Scientist: A tyrosine sits among acidic and small nonpolar side chains on the helical surface of bacteriohemerythrin, an iron-containing protein from Pseudomonadota. That surface is the site for a 79-residue minibinder.

The target sequence is MADSDSIQWNDTMLTGVDEMDVQHHILVDTLIDANARLTDDANDPLFEQITRDLLAYAIYHFDTEEQLMMRYGYAAKAPEEAERHLNQHRRFSDRVVAMRNEARAGKPGSREALLTFLRDWLINHILTTDKELGRFVLSATAKP

The starting binder is SRKRRRKRAYRRMRAIPRAMAPEIDRTFERYLHWYELDAENPGDPEIRRKFEEAEREFLKVMRKKRREALKVLRKARAQ

In silico complex, binder last:
Amino acid sequence: MADSDSIQWNDTMLTGVDEMDVQHHILVDTLIDANARLTDDANDPLFEQITRDLLAYAIYHFDTEEQLMMRYGYAAKAPEEAERHLNQHRRFSDRVVAMRNEARAGKPGSREALLTFLRDWLINHILTTDKELGRFVLSATAKP
Amino acid sequence: SRKRRRKRAYRRMRAIPRAMAPEIDRTFERYLHWYELDAENPGDPEIRRKFEEAEREFLKVMRKKRREALKVLRKARAQ
């Protein structure tokens, strides 16, 4: 509740890479919509569909970032950053799949835990790790 | 200008999942299915191959949507 009220798309989230920024904007708005709806009705019958759609878009977004990494040689030029970034993407997928399975099994509190994880993880990833990649991409495109 | 092009791209990309929902739904469910089997069976090369196939098909659908949206961003030097 307080966290969903504090999450709003704003210019401090911009990486400067238009493709990333458009996708980040969509993710943040989708996350805000999902949290508002699912917080109002913890037993919403569309919970599984909404969280599945959010996961699908996140994985698509990770693919966009991984293609940018390959295009500009991120792993060669910043190997520790690249490894950390890819590891974060894999751990996100592992955690969301596991938490969705817990929610399907009816584990108490699992729906709220999944929403909290999605919100906190995505915002932190966008504000920190994705900005590192964004700075790298901007540097590479400014220098032919 | 650039902010307007991002806003237009946002609108097009936000709408894309609805237009392709059945294909996105089908390929993503296969992705999740094989993701879980691959995680449960580390080192099984046939399950790994099935996961890689499912992943490729899901991303193919989503990349098609990305190309449509990127037409709006090309003038803003989408990199």
């Amino acid at each position: 509740m307080a966290d969903s009220d504090s999450i709003q798309w704003n210019d401090t989230m911009l990486t400067g890479v238009d493709e990333m920024d458009v996708q980040h904007h969509i993710l943040v708005d989708t996350l805000i919509d999902a949290n508002a709806r699912l917080t109002d009705d913890a037993n919403d019958p569309l919970f599984e569909q909404i969280t599945r759609d959010l996961l699908a878009y996140a994985i698509y977004h990770f693919d966009t970032e991984e293609q940018l990494m390959m295009r500009y040689g991120y792993a060669a030029k910043a190997p520790e950053e690249a490894e950390r970034h890819l590891n974060q993407h894999r751990r996100f997928s592992d955690r969301v799949v596991a938490m969705r399975n817990e929610a399907r099994a009816g584990k108490p509190g699992s729906r709220e835990a999944l929403l909290t994880f999605l919100r906190d993880w995505l915002i932190n990833h966008i504000l920190t790790t994705d900005k590192e990649l964004g700075r790298f991409v901007l540097s590479a495109t400014a220098k032919p | 200008s650039r902010k307007r092009r991002r806003k237009r791209a946002y609108r097009r990309m936000r709408a894309i999942p609805r237009a392709m929902a059945p294909e996105i739904d089908r390929t993503f469910e296969r992705y999740l299915h094989w993701y879980e089997l691959d995680a449960e069976n580390p080192g099984d090369p046939e399950i790994r191959r099935k996961f890689e196939e499912a992943e490729r098909e899901f991303l193919k659908v989503m990349r098609k949507k990305r190309r449509e949206a990127l037409k709006v961003l090309r003038k803003a030097r989408a990199q």

Colleague: That tyrosine is the target's Y60, and the binder lays two helices across the site. Every structure and binding effect here is inferred by computation, not measured.

Scientist: Take P17M+M62A in the binder. P17 in the first helix has no steady contact, and M62 in the second rests on the target's Y60. What happens?

Colleague: The design is predicted to bind more tightly and becomes the working design. M17 reaches the target's I26 and Y57, while A62 still meets Y60. Methionine plausibly adds nonpolar contact and suits a helix better than proline, but neither replacement is tested alone.

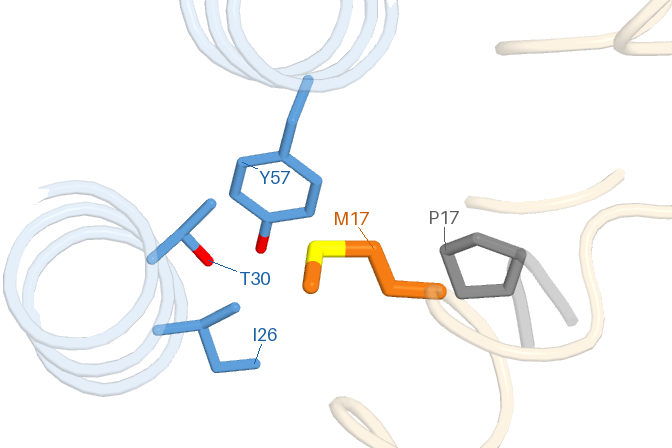
P17M is shown with the target's I26, T30 and Y57, with the old side chain gray, the new one orange and target residues blue. Here and below, any dashes link polar atoms that lie close in one sampled model; the text follows the consensus of the predictions, so the two can differ.

Scientist: The binder's R63, in the second helix, lies against the target's D63 and Q67 and forms a salt bridge with D63. What about R63T?

Colleague: The predicted effect is strongly negative. No reliable pose emerges, so there are no new contacts to read. Threonine probably lacks both the reach and the charge to engage that aspartate.

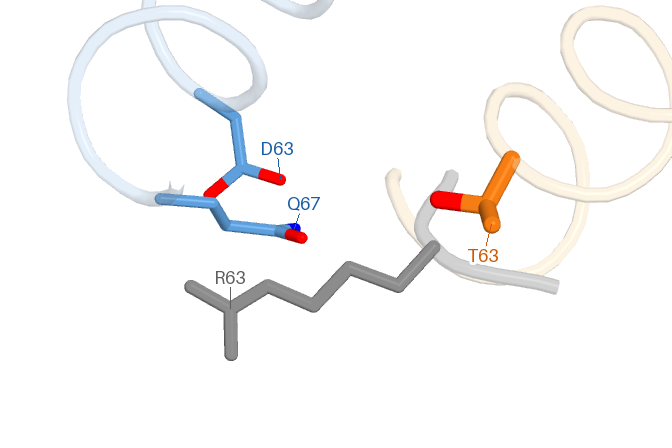
R63T is shown with the target's D63 and Q67.

Scientist: And R63N, at that same contact with the target's D63 and Q67?

Colleague: It is expected to be a much weaker binder. N63 only grazes the target's Y60, D63 and Q67, and the salt bridge is gone. A short polar group seems a poor substitute for arginine's long, charged side chain.

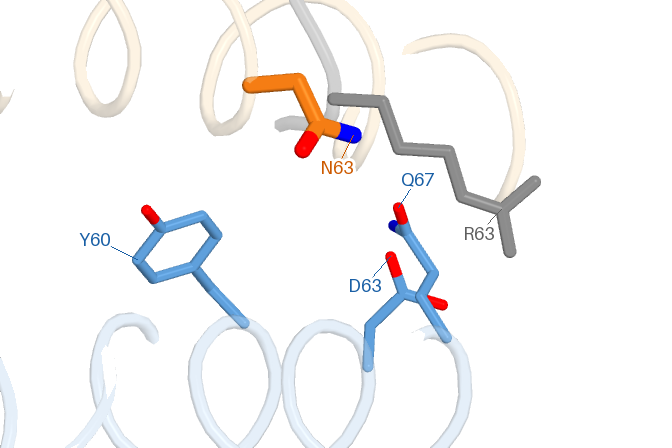
R63N is shown with the target's Y60, D63 and Q67.

Scientist: The binder's M17 touches the target's I26 and Y57. How does M17F fare?

Colleague: It is predicted to bind more tightly, so F17 joins the working design. The ring trades the target's I26 for A56 and Y60 while keeping Y57. An aromatic face likely fits well beside those tyrosines.

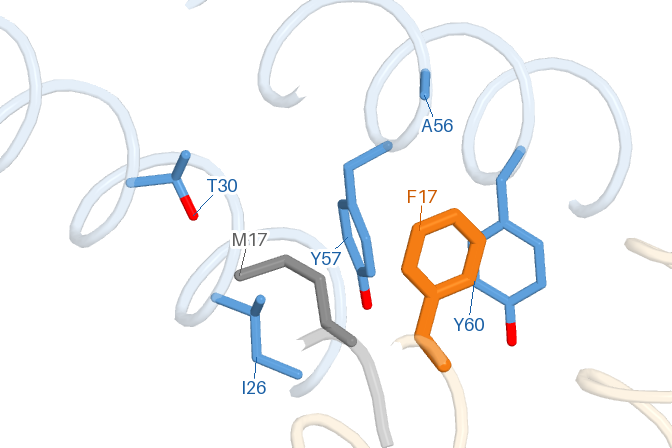
M17F is shown with the target's I26, T30, A56, Y57 and Y60.

Scientist: F28, in the binder's first helix, covers the target's R52, L55, A56 and I59. What does F28V do?

Colleague: The design is predicted to bind far more weakly. Valine keeps the target's L55 and A56 but loses R52 and I59. It is nonpolar, but apparently too small to span the patch.

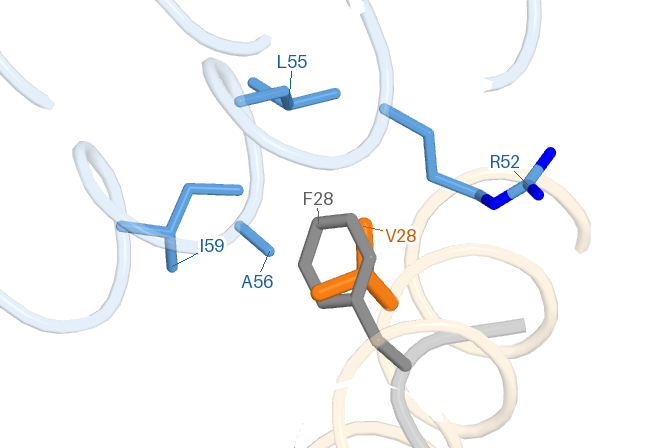
F28V is shown with the target's R52, L55, A56 and I59.

Scientist: A69, in the binder's second helix, just brushes the target's Y60. What about A69H?

Colleague: The predicted effect is negative. H69 lies against the target's Q23 and hydrogen-bonds to it, and the binder's K65 settles on Y60, but F17 loses the target's A56 and Y60. In this setting, the rearrangement may cost more than the new bond supplies.

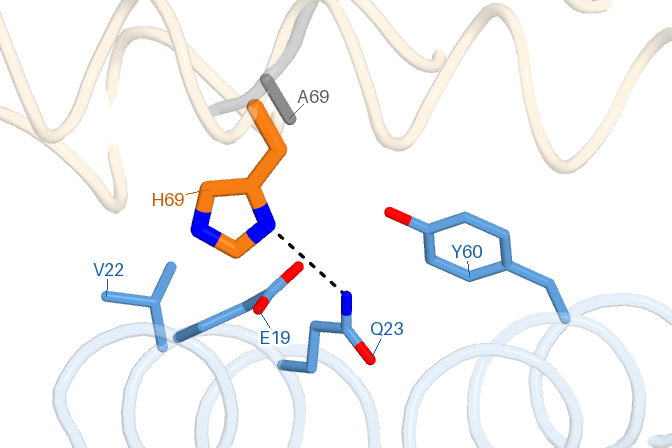
A69H is shown with the target's E19, V22, Q23 and Y60.

Scientist: Consider E29L+R63K. The binder's E29, in the first helix, forms a salt bridge with the target's R52, and R63 forms one with D63.

Colleague: That is expected to be a much weaker binder. L29 still rests on the target's R52 but has no charge to pair with it, and K63 hardly reaches D63 and Q67. Losing either salt bridge could be responsible.

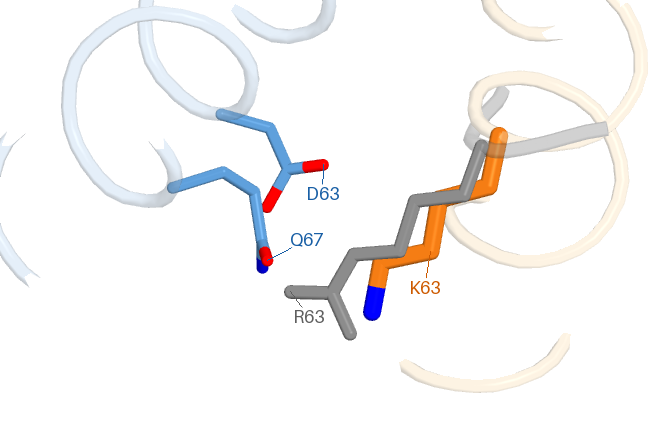
R63K is shown with the target's D63 and Q67.

Scientist: What about R66A+L73P, both in the second helix? The binder's R66 pairs with the target's E19 and lies along Y60 and T64, while L73 touches D18 and E19.

Colleague: The predicted effect is large and negative. A66 keeps only the target's Y60, and P73 has no steady contact. The lost charge pair may matter, as may proline's tendency to disrupt helices, and the two cannot be separated here.

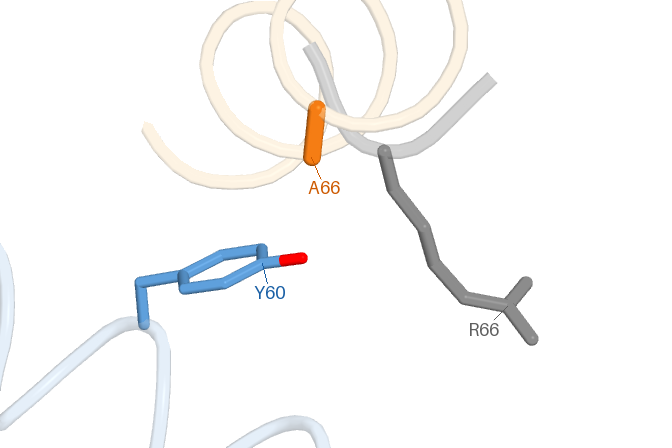
R66A is shown with the target's Y60, with the old binder laid onto the new pose.

Scientist: In E36I+A62D, the binder's E36 starts out against the target's V97, with a salt bridge to R104, and A62 lightly touches Y60. What is the outcome?

Colleague: The design is predicted to bind much more weakly, and it finds no dependable placement. Isoleucine cannot make the salt bridge, and aspartate would put a negative charge near the target's Y60 and acidic D63. Both explanations are tentative without a pose.

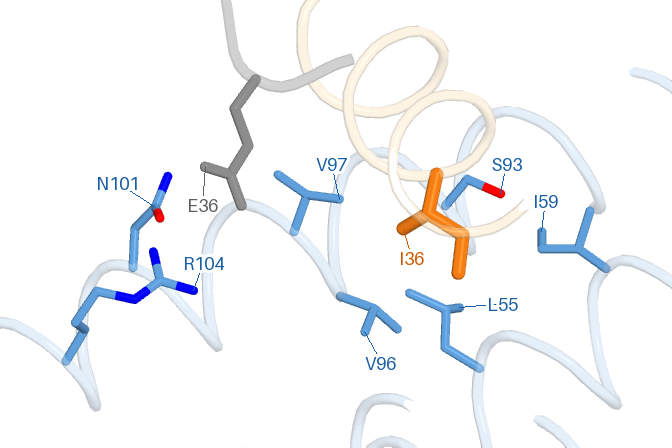
E36I is shown with the target's L55, I59, S93, V96, V97, N101 and R104, with the variant laid onto the earlier design's pose.

Scientist: Y10, in the binder's first helix, lies on the target's H25, I26 and D29 and hydrogen-bonds to D29. How about Y10R?

Colleague: The predicted effect is about neutral, so Y10 stays. R10 lies along the target's V22, H25 and I26 and forms a salt bridge with D29, though the binder's R2 loses its bonds to G16 and D18. Either side chain seems able to combine packing with a polar link to the aspartate.

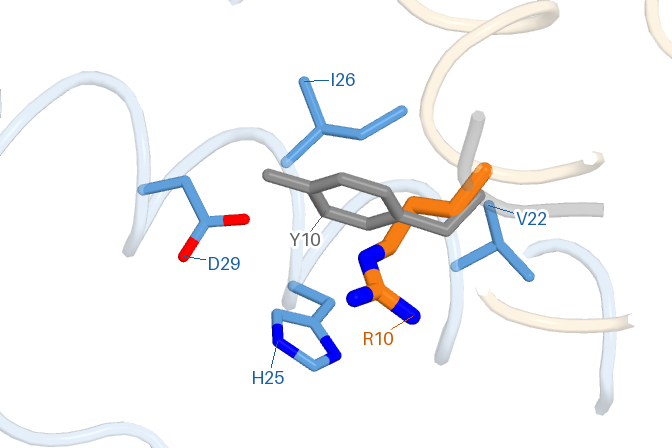
Y10R is shown with the target's V22, H25, I26 and D29.

Scientist: What about F28R, at the binder's ring over the target's R52, L55, A56 and I59?

Colleague: A much weaker binder is expected. R28 forms a salt bridge with the target's D53 and keeps A56, but leaves the rest of the patch, and the binder shifts. A charge pair apparently cannot make up for the ring's nonpolar coverage.

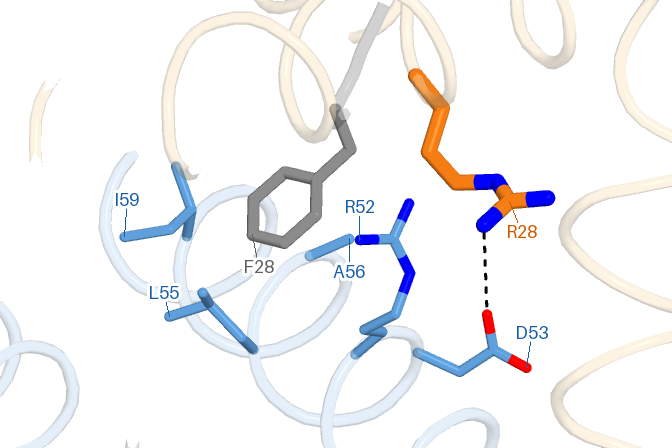
F28R is shown with the target's R52, D53, L55, A56 and I59.

Scientist: And A9G+F28W? The binder's A9, in the first helix, grazes the target's V22, and F28 sits on that same patch around L55 and I59.

Colleague: The predicted effect is sharply negative, with no trustworthy pose. Tryptophan may be too bulky for a space that suits phenylalanine, or glycine may loosen the helix. Neither can be singled out.

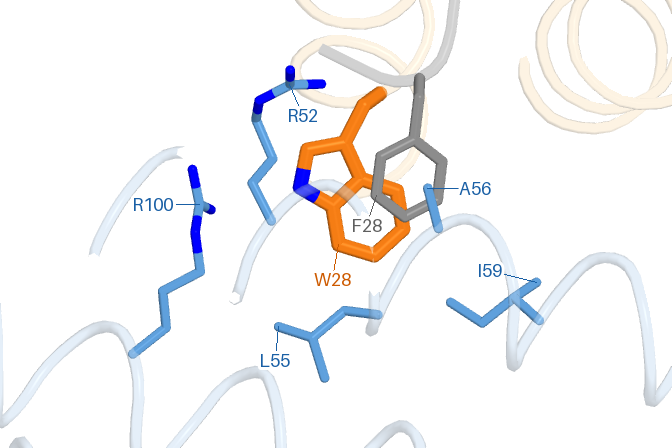
F28W is shown with the target's R52, L55, A56, I59 and R100.

Scientist: Take R14Q+R66K. The binder's R14, in the first helix, touches the target's I26, and R66 pairs with E19 while resting on Y60 and T64.

Colleague: It is predicted to bind far more weakly. Q14 keeps the target's I26. K66 still rests on Y60 and T64 and hydrogen-bonds to T64 and the Y60 backbone, but its salt bridge goes to D63 instead of E19. The binder's R2 also loses G16 and D18. As with R66A, the E19 pairing disappears, which may matter, though each case includes another replacement.

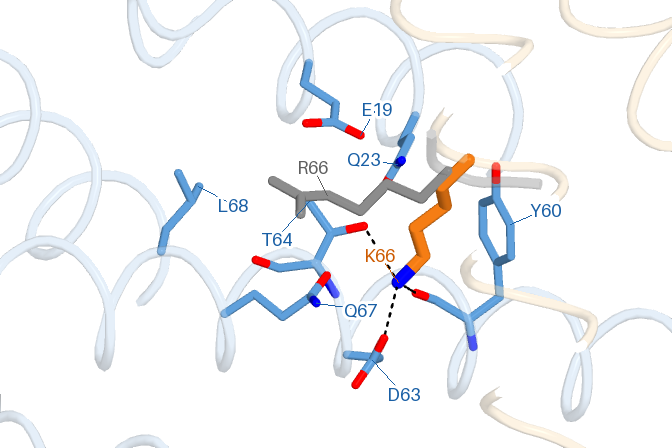
R66K is shown with the target's E19, Q23, Y60, D63, T64, Q67 and L68.

Scientist: What does F17Y+R63K do? The binder's F17 lies against the target's A56, Y57 and Y60, and R63 pairs with D63.

Colleague: This is expected to be a far weaker binder. Y17 keeps the target's Y57 and hydrogen-bonds to the D53 backbone, but leaves A56 and Y60. K63 retains the salt bridge this time. The hydroxyl may draw the ring out of place, or lysine may be an imperfect stand-in for arginine even when paired.

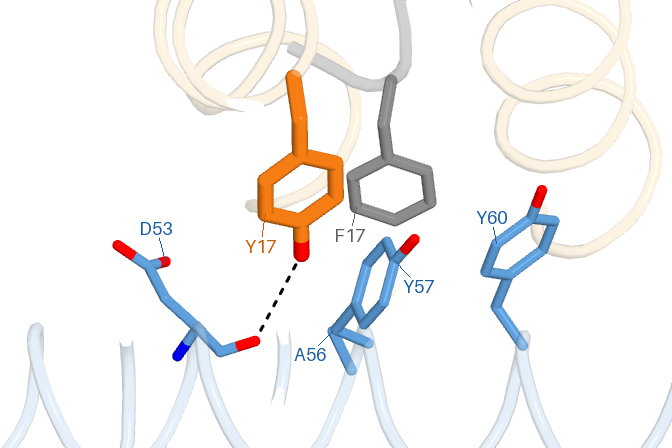
F17Y is shown with the target's D53, A56, Y57 and Y60.

Scientist: How about E36Q alone, where the binder's first helix touches the target's V97 and pairs with R104?

Colleague: Predicted binding is essentially unchanged, and E36 is kept. Q36 hydrogen-bonds to the target's N101 instead. The salt bridge therefore looks dispensable, at least when a similarly sized polar side chain finds another partner.

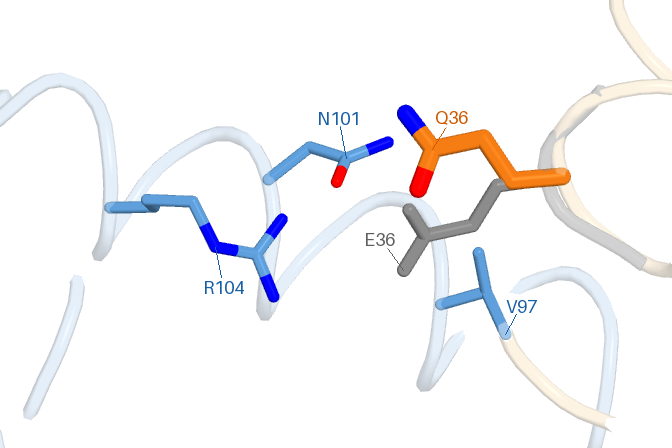
E36Q is shown with the target's V97, N101 and R104.

Scientist: Consider R6E+F58H. The binder's R6, in the first helix, touches the target's L14, and F58, in the second, rests on I59.

Colleague: The predicted effect is heavily negative. The binder shifts, E6 holds no steady contact, and H58 only skims the target's I59. Glutamate may be repelled by the target's nearby D18 and D21, and histidine offers a smaller, more polar ring. Either could contribute.

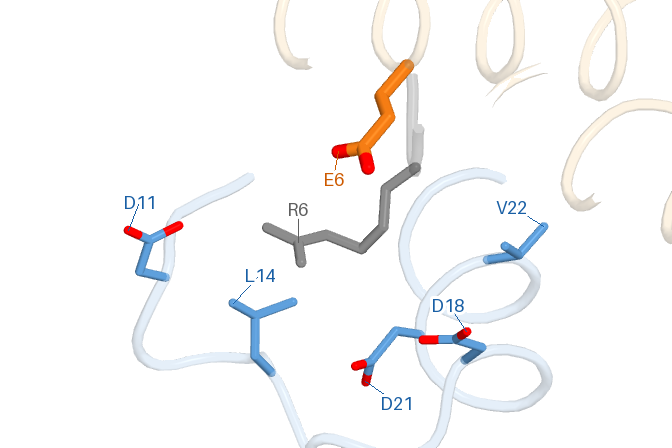
R6E is shown with the target's D11, L14, D18, D21 and V22.

Scientist: What about K65R+A69H? In the working design, both of these second-helix residues only brush the target's Y60.

Colleague: The pair is predicted to bind more tightly and becomes the working design. R65 lies against the target's Y57 and Y60, while H69 touches E19, V22 and Q23 and hydrogen-bonds to Q23. The binder's F17 loses A56 and Y57. Since A69H alone is predicted to be unfavorable, K65R makes the difference in this setting, perhaps because arginine's flat end covers the tyrosines as F17 gives way. Whether it helps without H69 is unknown.

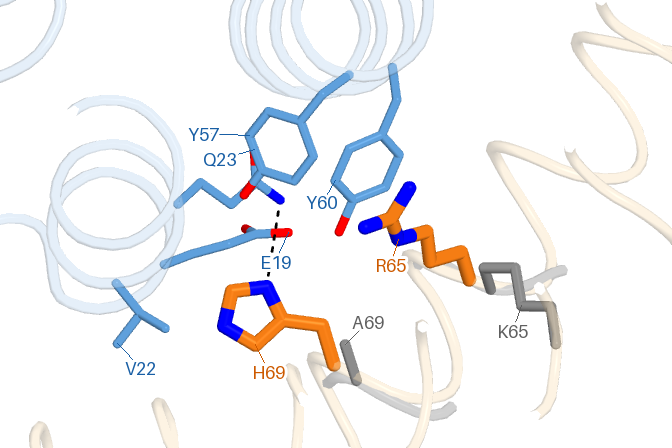
A69H and K65R are shown with the target's E19, V22, Q23, Y57 and Y60.

Scientist: Which design is best overall?

Colleague: That one, carrying P17F+M62A+K65R+A69H relative to the start. It is predicted to bind far more tightly than the starting binder, with a confidently modelled interface.

Its sequence is SRKRRRKRAYRRMRAIFRAMAPEIDRTFERYLHWYELDAENPGDPEIRRKFEEAEREFLKVARKRRREHLKVLRKARAQ

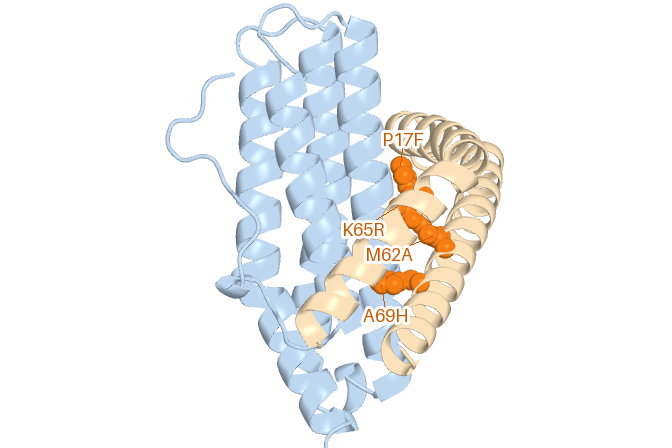
The whole final complex is shown with the target pale blue, the binder pale orange and the side chains that differ from the start as orange spheres.

Scientist: So what does this target want from a binder?

Colleague: The predictions favor phenylalanine at binder position 28, over the target's L55, A56 and I59, and arginine at 63, facing D63. Single replacements support those choices most directly. Around the target's Y57 and Y60, they favor broad, flat side chains: first F17, though it has no steady contact in the final model, then R65, accompanied by H69 at Q23.

Evidence from paired replacements also suggests keeping the binder's R66 at the target's E19, E29 at R52, F58 on I59 and L73 beside D18. Binder position 10 accepts tyrosine or arginine, and 36 accepts glutamate or glutamine.

The predictions argue against a small or charged residue at binder position 28, a short polar one at 63, and A69H on its own. Less certainly, they discourage lysine in place of R63 or R66, acidic side chains near the target's acidic patches, and proline or glycine within the helices.